Interviewer: The target is a cadherin domain of human Cadherin-17: SQHVFQAKVSEDVAIGTKVGNVTAKDPEGLDISYSLRGDTRGWLKIDHVTGEIFSVAPLDREAGSPYRVQVVATEVGGSSLSSVSEFHLILMDVNDNPPRL

The starting binder is a nanobody: QVQLQESGGGLVQPGGSLRLSCAASGFTVSTYQISWVRQAPGEGREWVSDISSRRSFPYYADSVKGRFTIARDNVKNTLYLLMDSLKSDDTAVYYCAREELDSRKGRIDLYWGQGTQVTVSS

Predicted structure:
């Protein structure tokens, strides 16, 4: 089966902003290394220790929304077993007049 | 001032080897996560390897696992990428990048070098 993780961010989000987080648990308690697959535009970076996902380039709703990549969680420490999930980044339009609270 | 300078790129035949270097100044390489990132013409960036002070084992992308080795020389303040069994698909500009992660603020700051060209030509 396949998990899908989703997040919504403004397309003008500052470069370096956390846009999502993926966490996997190994049944035997082994450490997990995270990676991205299919980030063909180079928009994202996943921290391979924490599973946190950051924007590392300007995002463009017209060029790709929802932007879909795969997250690969790989066991560390003798096994190379992996699981794959999808991460969908939904880009929202920029508004020069944000809601007031 | 944080600076990163890559070197060691060049033209190599398929099956060949290269060692890339990333000389750092303005910071100590052992205290940060530092990555090798490559970009082929017309493609997005691919994060191929990194080494982190937070774990003792390096990361490798599936496309390079078993062929590339990352190493850190704390005396020379330099990061290396040893590339073996090179393929034409490895042709790209290779950059090193220092990552500054602040999980509490949800921020990552990236400091990039200028890049070094690797061309694998059959």
């Amino acid at each position: 089966s396949q998990h899908v993780f989703q997040a919504k961010v403004s397309e003008d989000v500052a470069i370096g902003t956390k846009v999502g987080n993926v966490t996997a648990k190994d049944p035997e308690g082994l450490d997990i290394s995270y990676s991205l697959r299919g980030d063909t535009r180079g928009w994202l970076k996943i921290d391979h220790v924490t599973g946190e996902i950051f924007s590392v380039a300007p995002l463009d709703r017209e060029a790709g929304s929802p932007y879909r990549v795969q997250v690969v969680a790989t066991e560390v420490g003798g096994s190379s077993l992996s699981s794959v999930s999808e991460f969908h980044l939904i880009l929202m339009d920029v508004n020069d007049n944000p809601p007031r609270l | 001032q944080v600076q990163l300078q890559e070197s060691g790129g060049g033209l190599v035949q398929p099956g060949g080897s290269l060692r890339l270097s990333c000389a750092a100044s303005g910071f100590t390489v052992s205290t940060y996560q530092i990555s090798w990132v490559r970009q082929a013409p017309g493609e997005g960036r691919e994060w191929v390897s990194d080494i982190s002070s937070r774990r003792s084992f390096p990361y490798y992308a599936d496309s390079v696992k078993g062929r590339f080795t990352i190493a850190r020389d704390n005396v020379k303040n330099t990061l290396y990428l040893l590339m073996d069994s090179l393929k034409s698909d490895d042709t790209a500009v290779y950059y090193c990048a220092r990552e500054e992660l602040d999980s509490r603020k949800g921020r990552i700051d990236l400091y990039w070098g200028q890049g070094t060209q690797v061309t694998v030509s059959s």

Where do they meet?

Designer: On a face of strands and loops. The binder's CDR2 sits by target Lys45 to Val49, while CDR3 covers target Phe54 and Val56 and follows the Ile15 to Lys18 loop. Numbering is sequential along each chain. All structures and binding outcomes here are computed estimates, not measurements.

Interviewer: What happens with phenylalanine in place of Asp50 and glycine in place of Arg55 in the binder?

Designer: Predicted affinity falls sharply. Asp50 pairs with target Lys45 and hydrogen-bonds to His48, while Arg55 rests on target Val49. Losing either could matter, but the mutant has no reliable model.

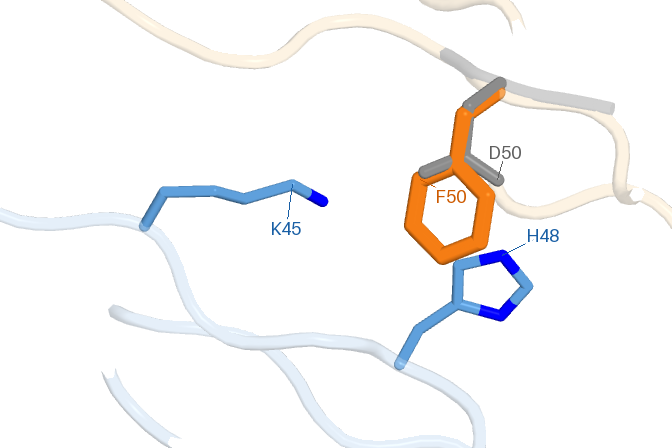
Phenylalanine in place of Asp50, overlaid near target Lys45 and His48, with the old side chain gray, the new orange and target residues blue. These views use one predicted model apiece and draw its polar contacts as dashes; the text counts only contacts that most of the models share.

Interviewer: And lysine in place of Leu110?

Designer: It ranks far worse. Leu110 lies against target Val56, a hydrophobic contact that probably suits a charge poorly, though the lysine's position is uncertain.

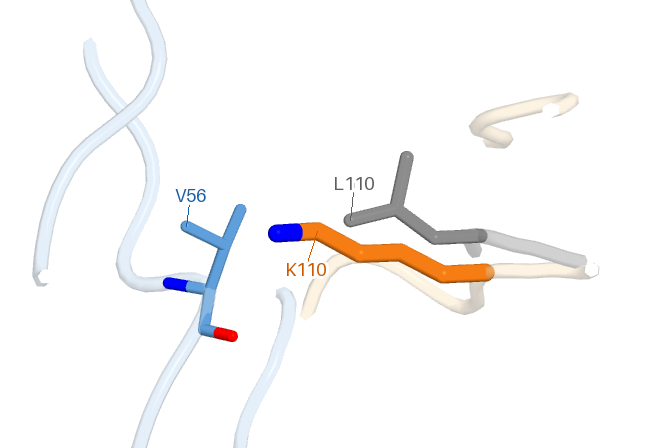
Lysine in place of Leu110, overlaid near target Val56.

Interviewer: Tyrosine in place of Leu101, with leucine in place of Ile108?

Designer: The prediction is about level. Both CDR3 positions still touch target Phe54, although neighbouring binder residues lose hydrogen bonds to target Ile15, Thr17 and Lys18. The start remains the current lead.

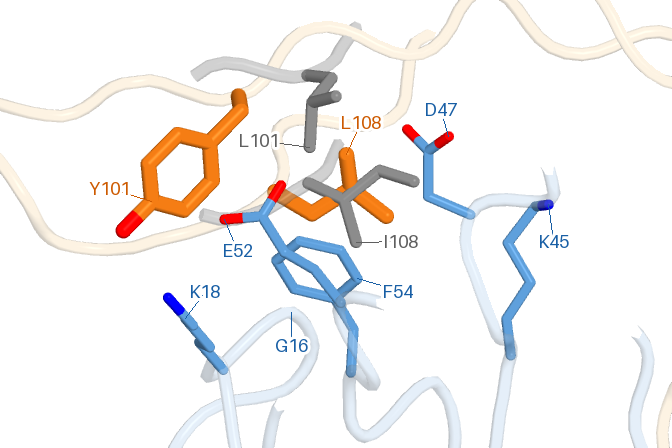
Tyrosine at 101 and leucine at 108, near target Gly16 and Phe54.

Interviewer: Tyrosine in place of Phe57, and serine in place of Gly106?

Designer: The predicted effect is negative. Phe57 meets target Val76, and Gly106 bonds backbone to backbone with target Lys18. Both mutations add a hydroxyl, but without a dependable structure the cause is unclear.

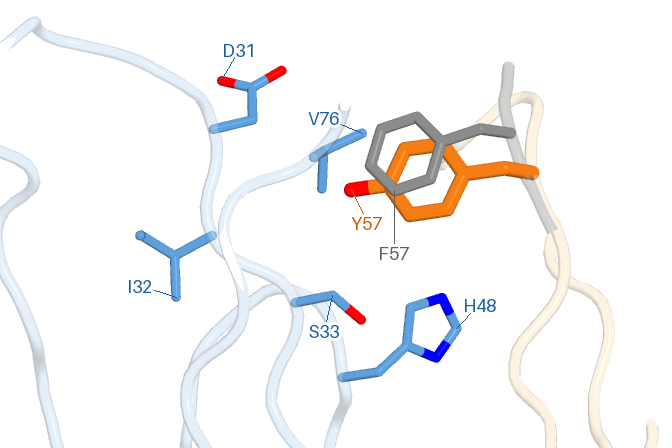
Tyrosine in place of Phe57, near target Ser33 and Val76.

Interviewer: What about lysine in place of Arg107, with leucine in place of Ile108?

Designer: Predicted affinity rises, making this the current lead. Lys107 only grazes the target loop where arginine forms hydrogen bonds. Leu108 keeps the backbone bond to target Gly16 and the Phe54 contact, and now leans on target Lys45. That packing may outweigh the lost bonds, though the mutations arrive together.

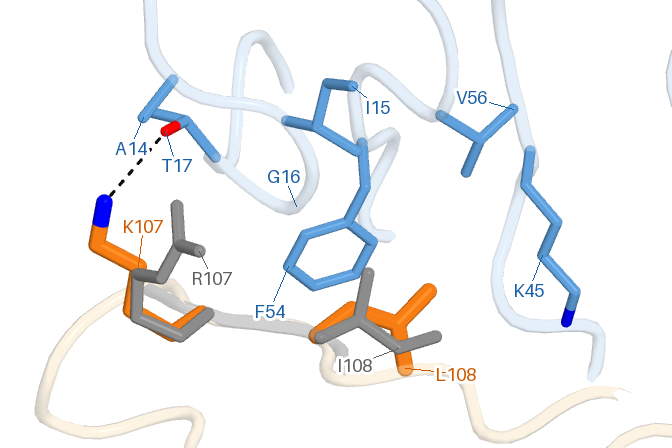
Lysine at 107 and leucine at 108, near target Gly16, Lys45 and Phe54.

Interviewer: From there, leucine in place of Tyr59 and threonine in place of Gly106?

Designer: That comes out far behind in the prediction, with no trustworthy pose. It removes a ring from target Ser35 and His48 and puts a branched residue at the backbone link to target Lys18. Either might disturb the fit.

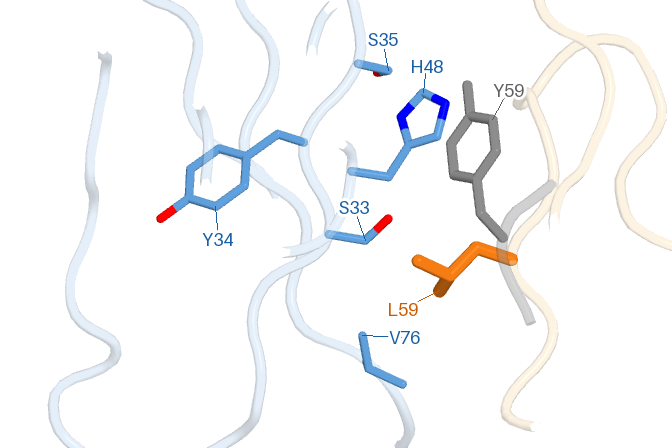
Leucine in place of Tyr59, overlaid near target Ser35 and His48.

Interviewer: Tyrosine in place of Phe57, plus serine in place of Tyr59?

Designer: This mutant ranks far worse and cannot be placed reliably. Serine is probably too small to cover target Ser35 and His48, though Tyr57 may share the blame.

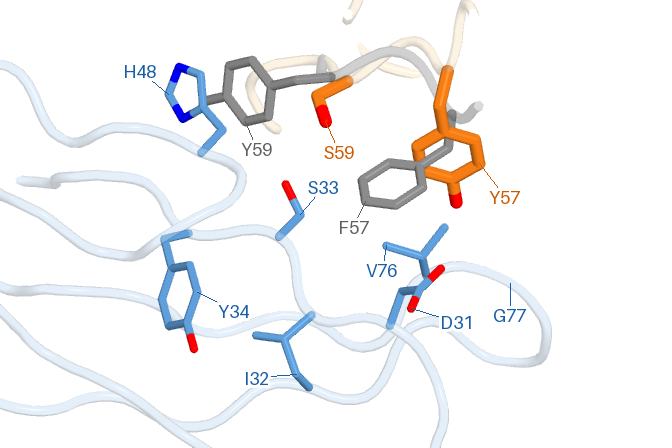
Tyrosine at 57 and serine at 59, overlaid near target His48 and Val76.

Interviewer: Aspartate in place of Lys107?

Designer: Predicted affinity falls steeply, although lysine only brushes the target's Ala14 to Thr17 loop. The new contacts are unresolved, but a short acid may sit badly near backbone carbonyls.

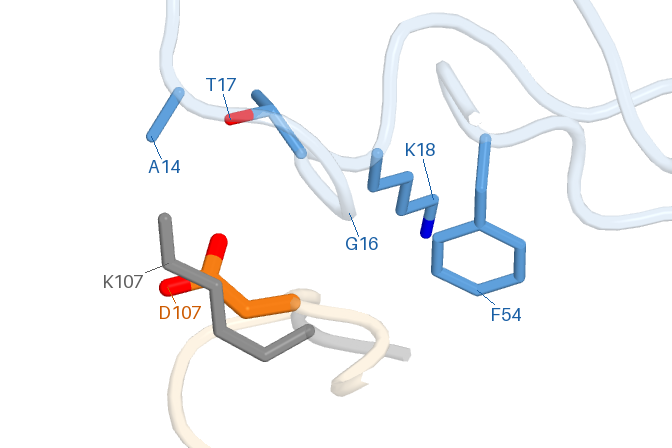
Aspartate in place of Lys107, near target Gly16 and Thr17.

Interviewer: Lysine in place of Ser103, with tryptophan in place of Leu108?

Designer: The predicted effect is strongly negative. Ser103 hydrogen-bonds to target Glu52, and Leu108 fits against target Lys45 and Phe54. Larger side chains may crowd these spots, but no clear pose confirms it.

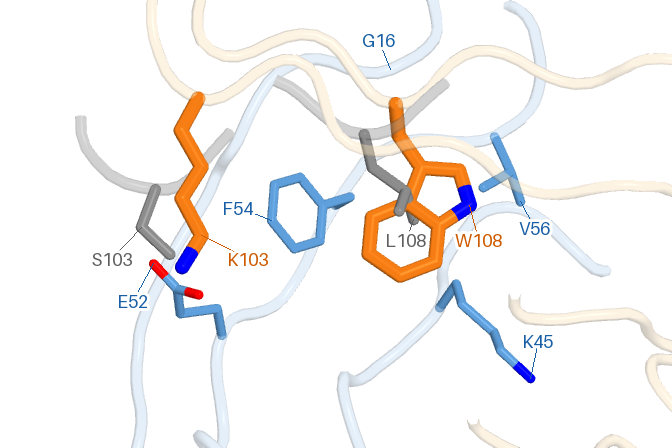
Lysine at 103 and tryptophan at 108, near target Glu52 and Phe54.

Interviewer: Isoleucine in place of Arg55, and serine in place of Gly106?

Designer: It ranks about the same, so neither is kept. Ile55 gives up a salt bridge to target Asp31 and touches His48 as well as Val49. Ser106 retains the backbone bond to target Lys18, but the binder's hydrogen bond to target Glu52 goes. Gains and losses may cancel.

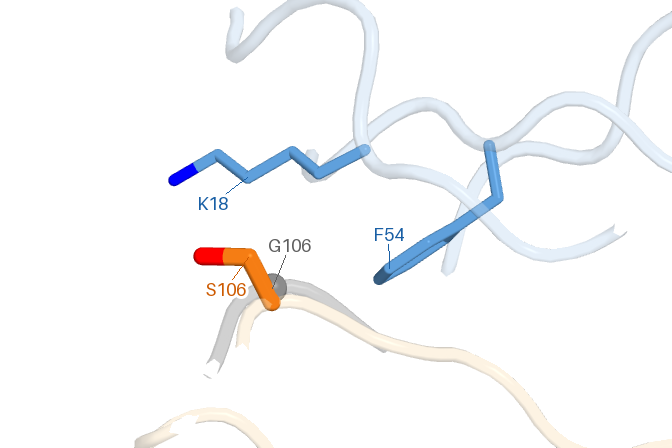
Serine in place of Gly106, near target Lys18 and Phe54.

Interviewer: Aspartate in place of Gly106, with isoleucine in place of Lys107?

Designer: The pair comes out far behind in the prediction. This stretch runs along target Gly16 to Lys18, and making it more acidic and branched may spoil the match. Its bound arrangement is uncertain.

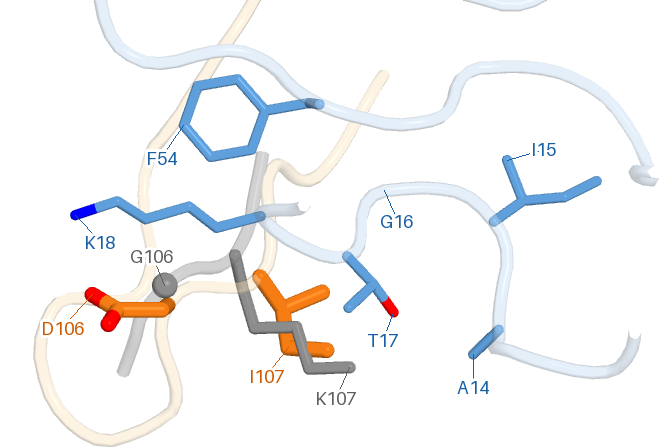
Aspartate at 106 and isoleucine at 107, near target Gly16 and Lys18.

Interviewer: How about asparagine in place of Asp50 and tyrosine in place of Leu101?

Designer: Predicted affinity is essentially unchanged, and the current lead stays. Asn50 scarcely reaches target His48, while Tyr101 still covers target Phe54. The hydrogen bond to target Glu52 is lost, but CDR2 seems to compensate: Arg55 takes over Arg54's salt bridge to target Asp47, and Phe57 gains contacts with target Ser33 and His48.

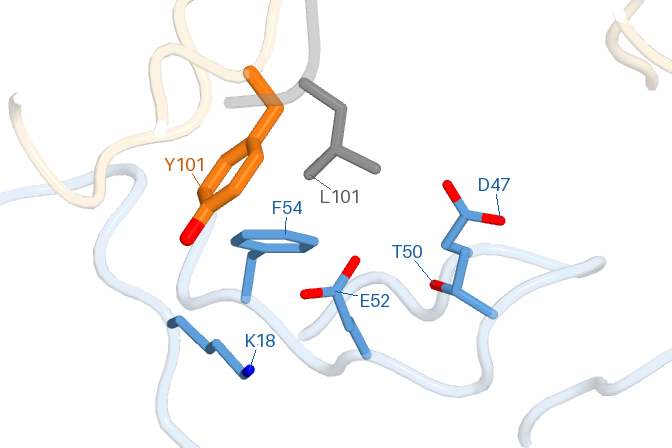
Tyrosine in place of Leu101, near target Glu52 and Phe54.

Interviewer: Isoleucine in place of Arg54, and proline in place of Leu108?

Designer: It ranks far worse, with no credible pose. Isoleucine cannot form the salt bridge to target Asp47, and proline may disrupt the backbone pairing with target Gly16.

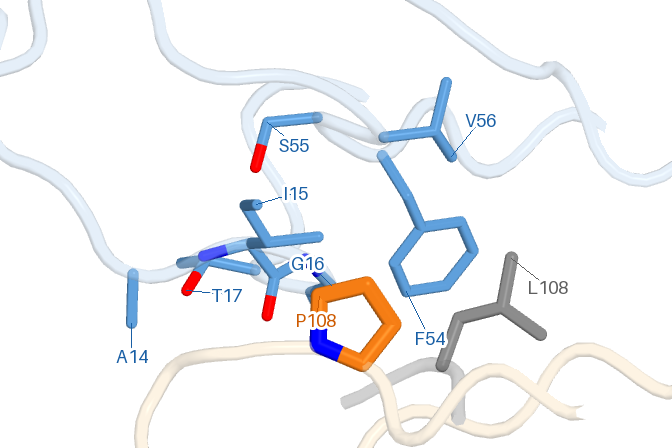
Proline in place of Leu108, overlaid near target Gly16 and Phe54.

Interviewer: Asparagine in place of Leu101, with aspartate in place of Lys107?

Designer: Predicted affinity falls a long way, leaving the geometry unsettled. Asparagine offers target Phe54 less hydrophobic surface, but Asp107 alone ranks far worse, so asparagine's share is unknown.

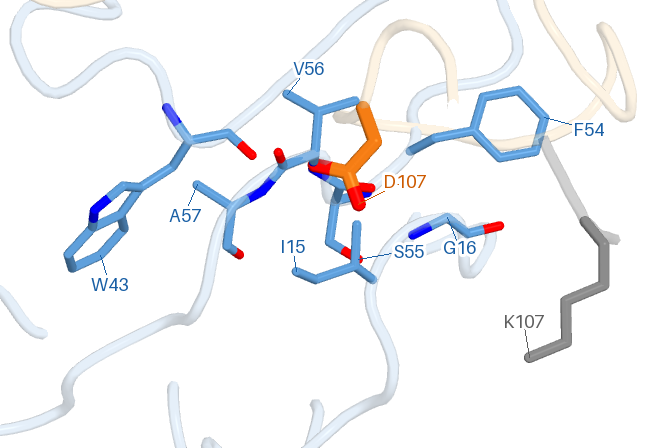
Aspartate in place of Lys107, overlaid near target Ile15 and Gly16.

Interviewer: Arginine in place of Tyr59?

Designer: The predicted effect is large and negative. Arginine cannot be positioned with confidence, but this single mutation suggests that target Ser35 and His48 favor a ring over a flexible, charged chain.

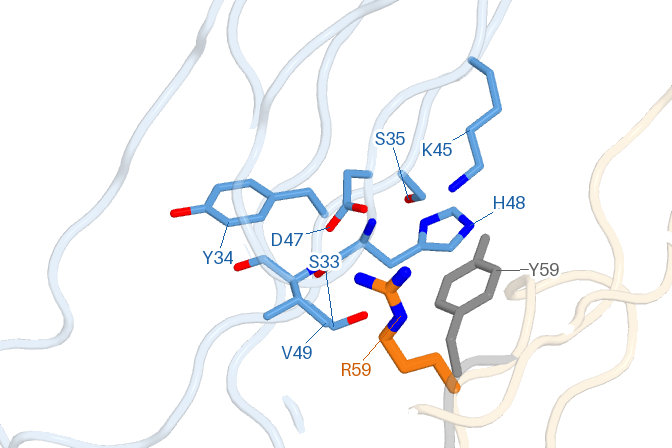
Arginine in place of Tyr59, overlaid near target Ser35 and His48.

Interviewer: Aspartate in place of Gln33, and isoleucine in place of Arg55?

Designer: This comes out ahead in the prediction and becomes the current lead. Ile55 trades the salt bridge to target Asp31 for packing across Ser33, Val49 and Val76, and binder Phe57 gains target Ser33 and Thr74. Asp33, in CDR1, sits near target Asp47, a like charge that does not explain the gain. Better packing is plausible, but neither mutation is isolated.

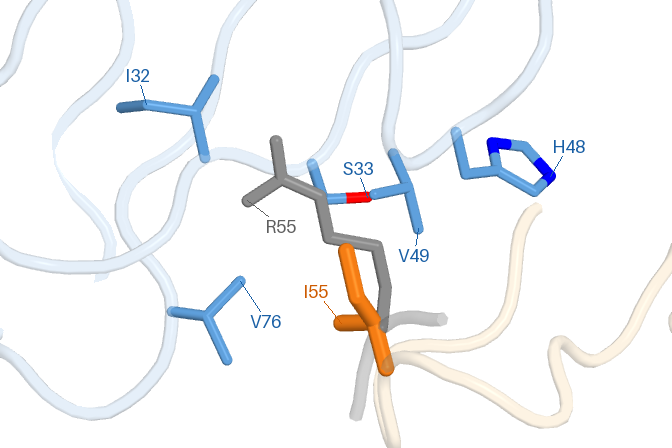
Isoleucine in place of Arg55, with the old binder overlaid, near target Ser33, Val49 and Val76.

Interviewer: Arginine in place of Lys107?

Designer: Predicted affinity rises, and this return to the starting residue is kept. Lysine here hydrogen-bonds only to target Thr17. Arginine also bonds to the target backbone at Ile15 and Gly16, probably because its broad guanidinium group can reach several acceptors at once.

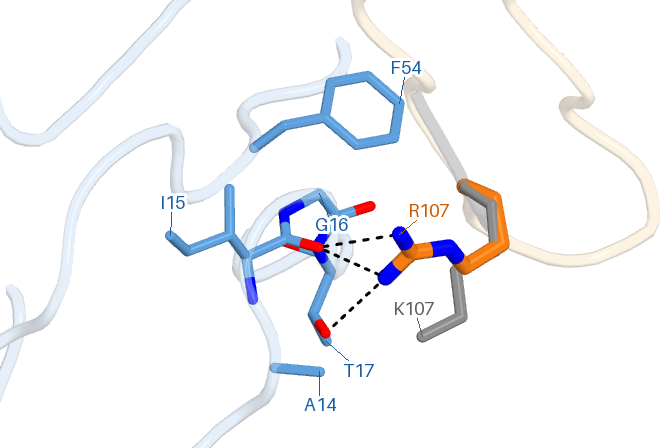
Arginine in place of Lys107, near target Ile15, Gly16 and Thr17.

Interviewer: Aspartate in place of Gly106?

Designer: It ranks worse and is dropped. The backbone bond to target Lys18 survives, with added packing, but the acid approaches target Glu52, suggesting repulsion.

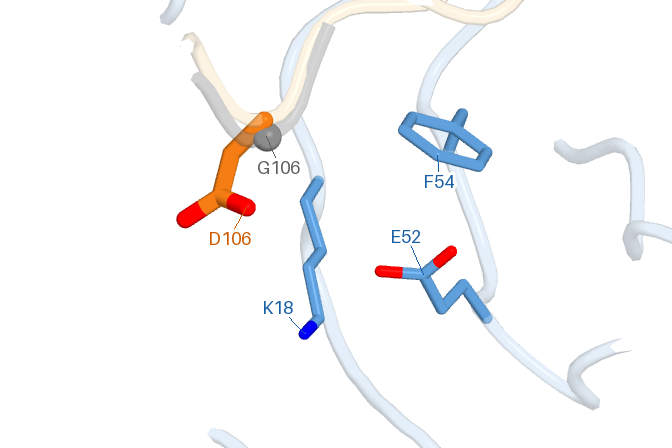
Aspartate in place of Gly106, near target Lys18 and Glu52.

Interviewer: Which design ranks best overall?

Designer: The one carrying Asp33, Ile55 and Leu108. It ranks far better than the start, with a moderately confident predicted interface: QVQLQESGGGLVQPGGSLRLSCAASGFTVSTYDISWVRQAPGEGREWVSDISSRISFPYYADSVKGRFTIARDNVKNTLYLLMDSLKSDDTAVYYCAREELDSRKGRLDLYWGQGTQVTVSS

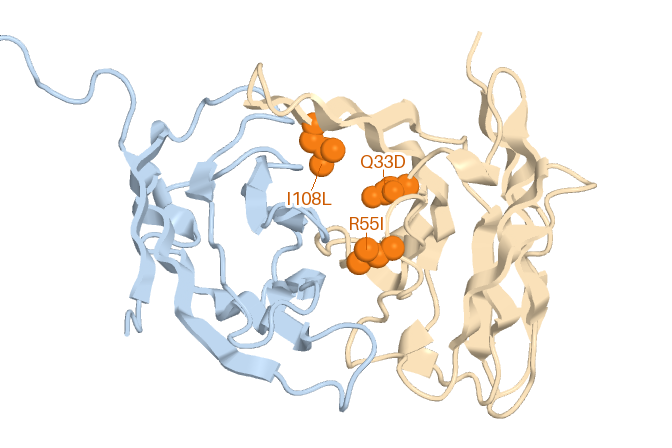
The final complex, target pale blue and binder pale orange, with side chains that differ from the start as orange spheres.

Interviewer: What does this target want from a binder?

Designer: In CDR3, the predictions favor hydrophobic side chains at 101, 108 and 110 over target Phe54 and Val56. They also favor backbone pairing with target Gly16 and Lys18, a small uncharged residue at binder 106, and arginine at 107 to hydrogen-bond with that loop.

In CDR2, they favor Tyr59 against target Ser35 and His48, with binder Ile55 and Phe57 packing nearby. Framework Trp47 covers target Lys45 and Val56. Modelled salt bridges join binder Asp50 and Glu99 to target Lys45, binder Arg54 to target Asp47, and binder Asp62 to target Arg37.

The predictions argue against acids at binder 106 or 107, lysine at 110 and loss of the ring at 59. Proline or tryptophan at 108 and tyrosine at 57 also look risky, though that evidence comes only from paired mutations.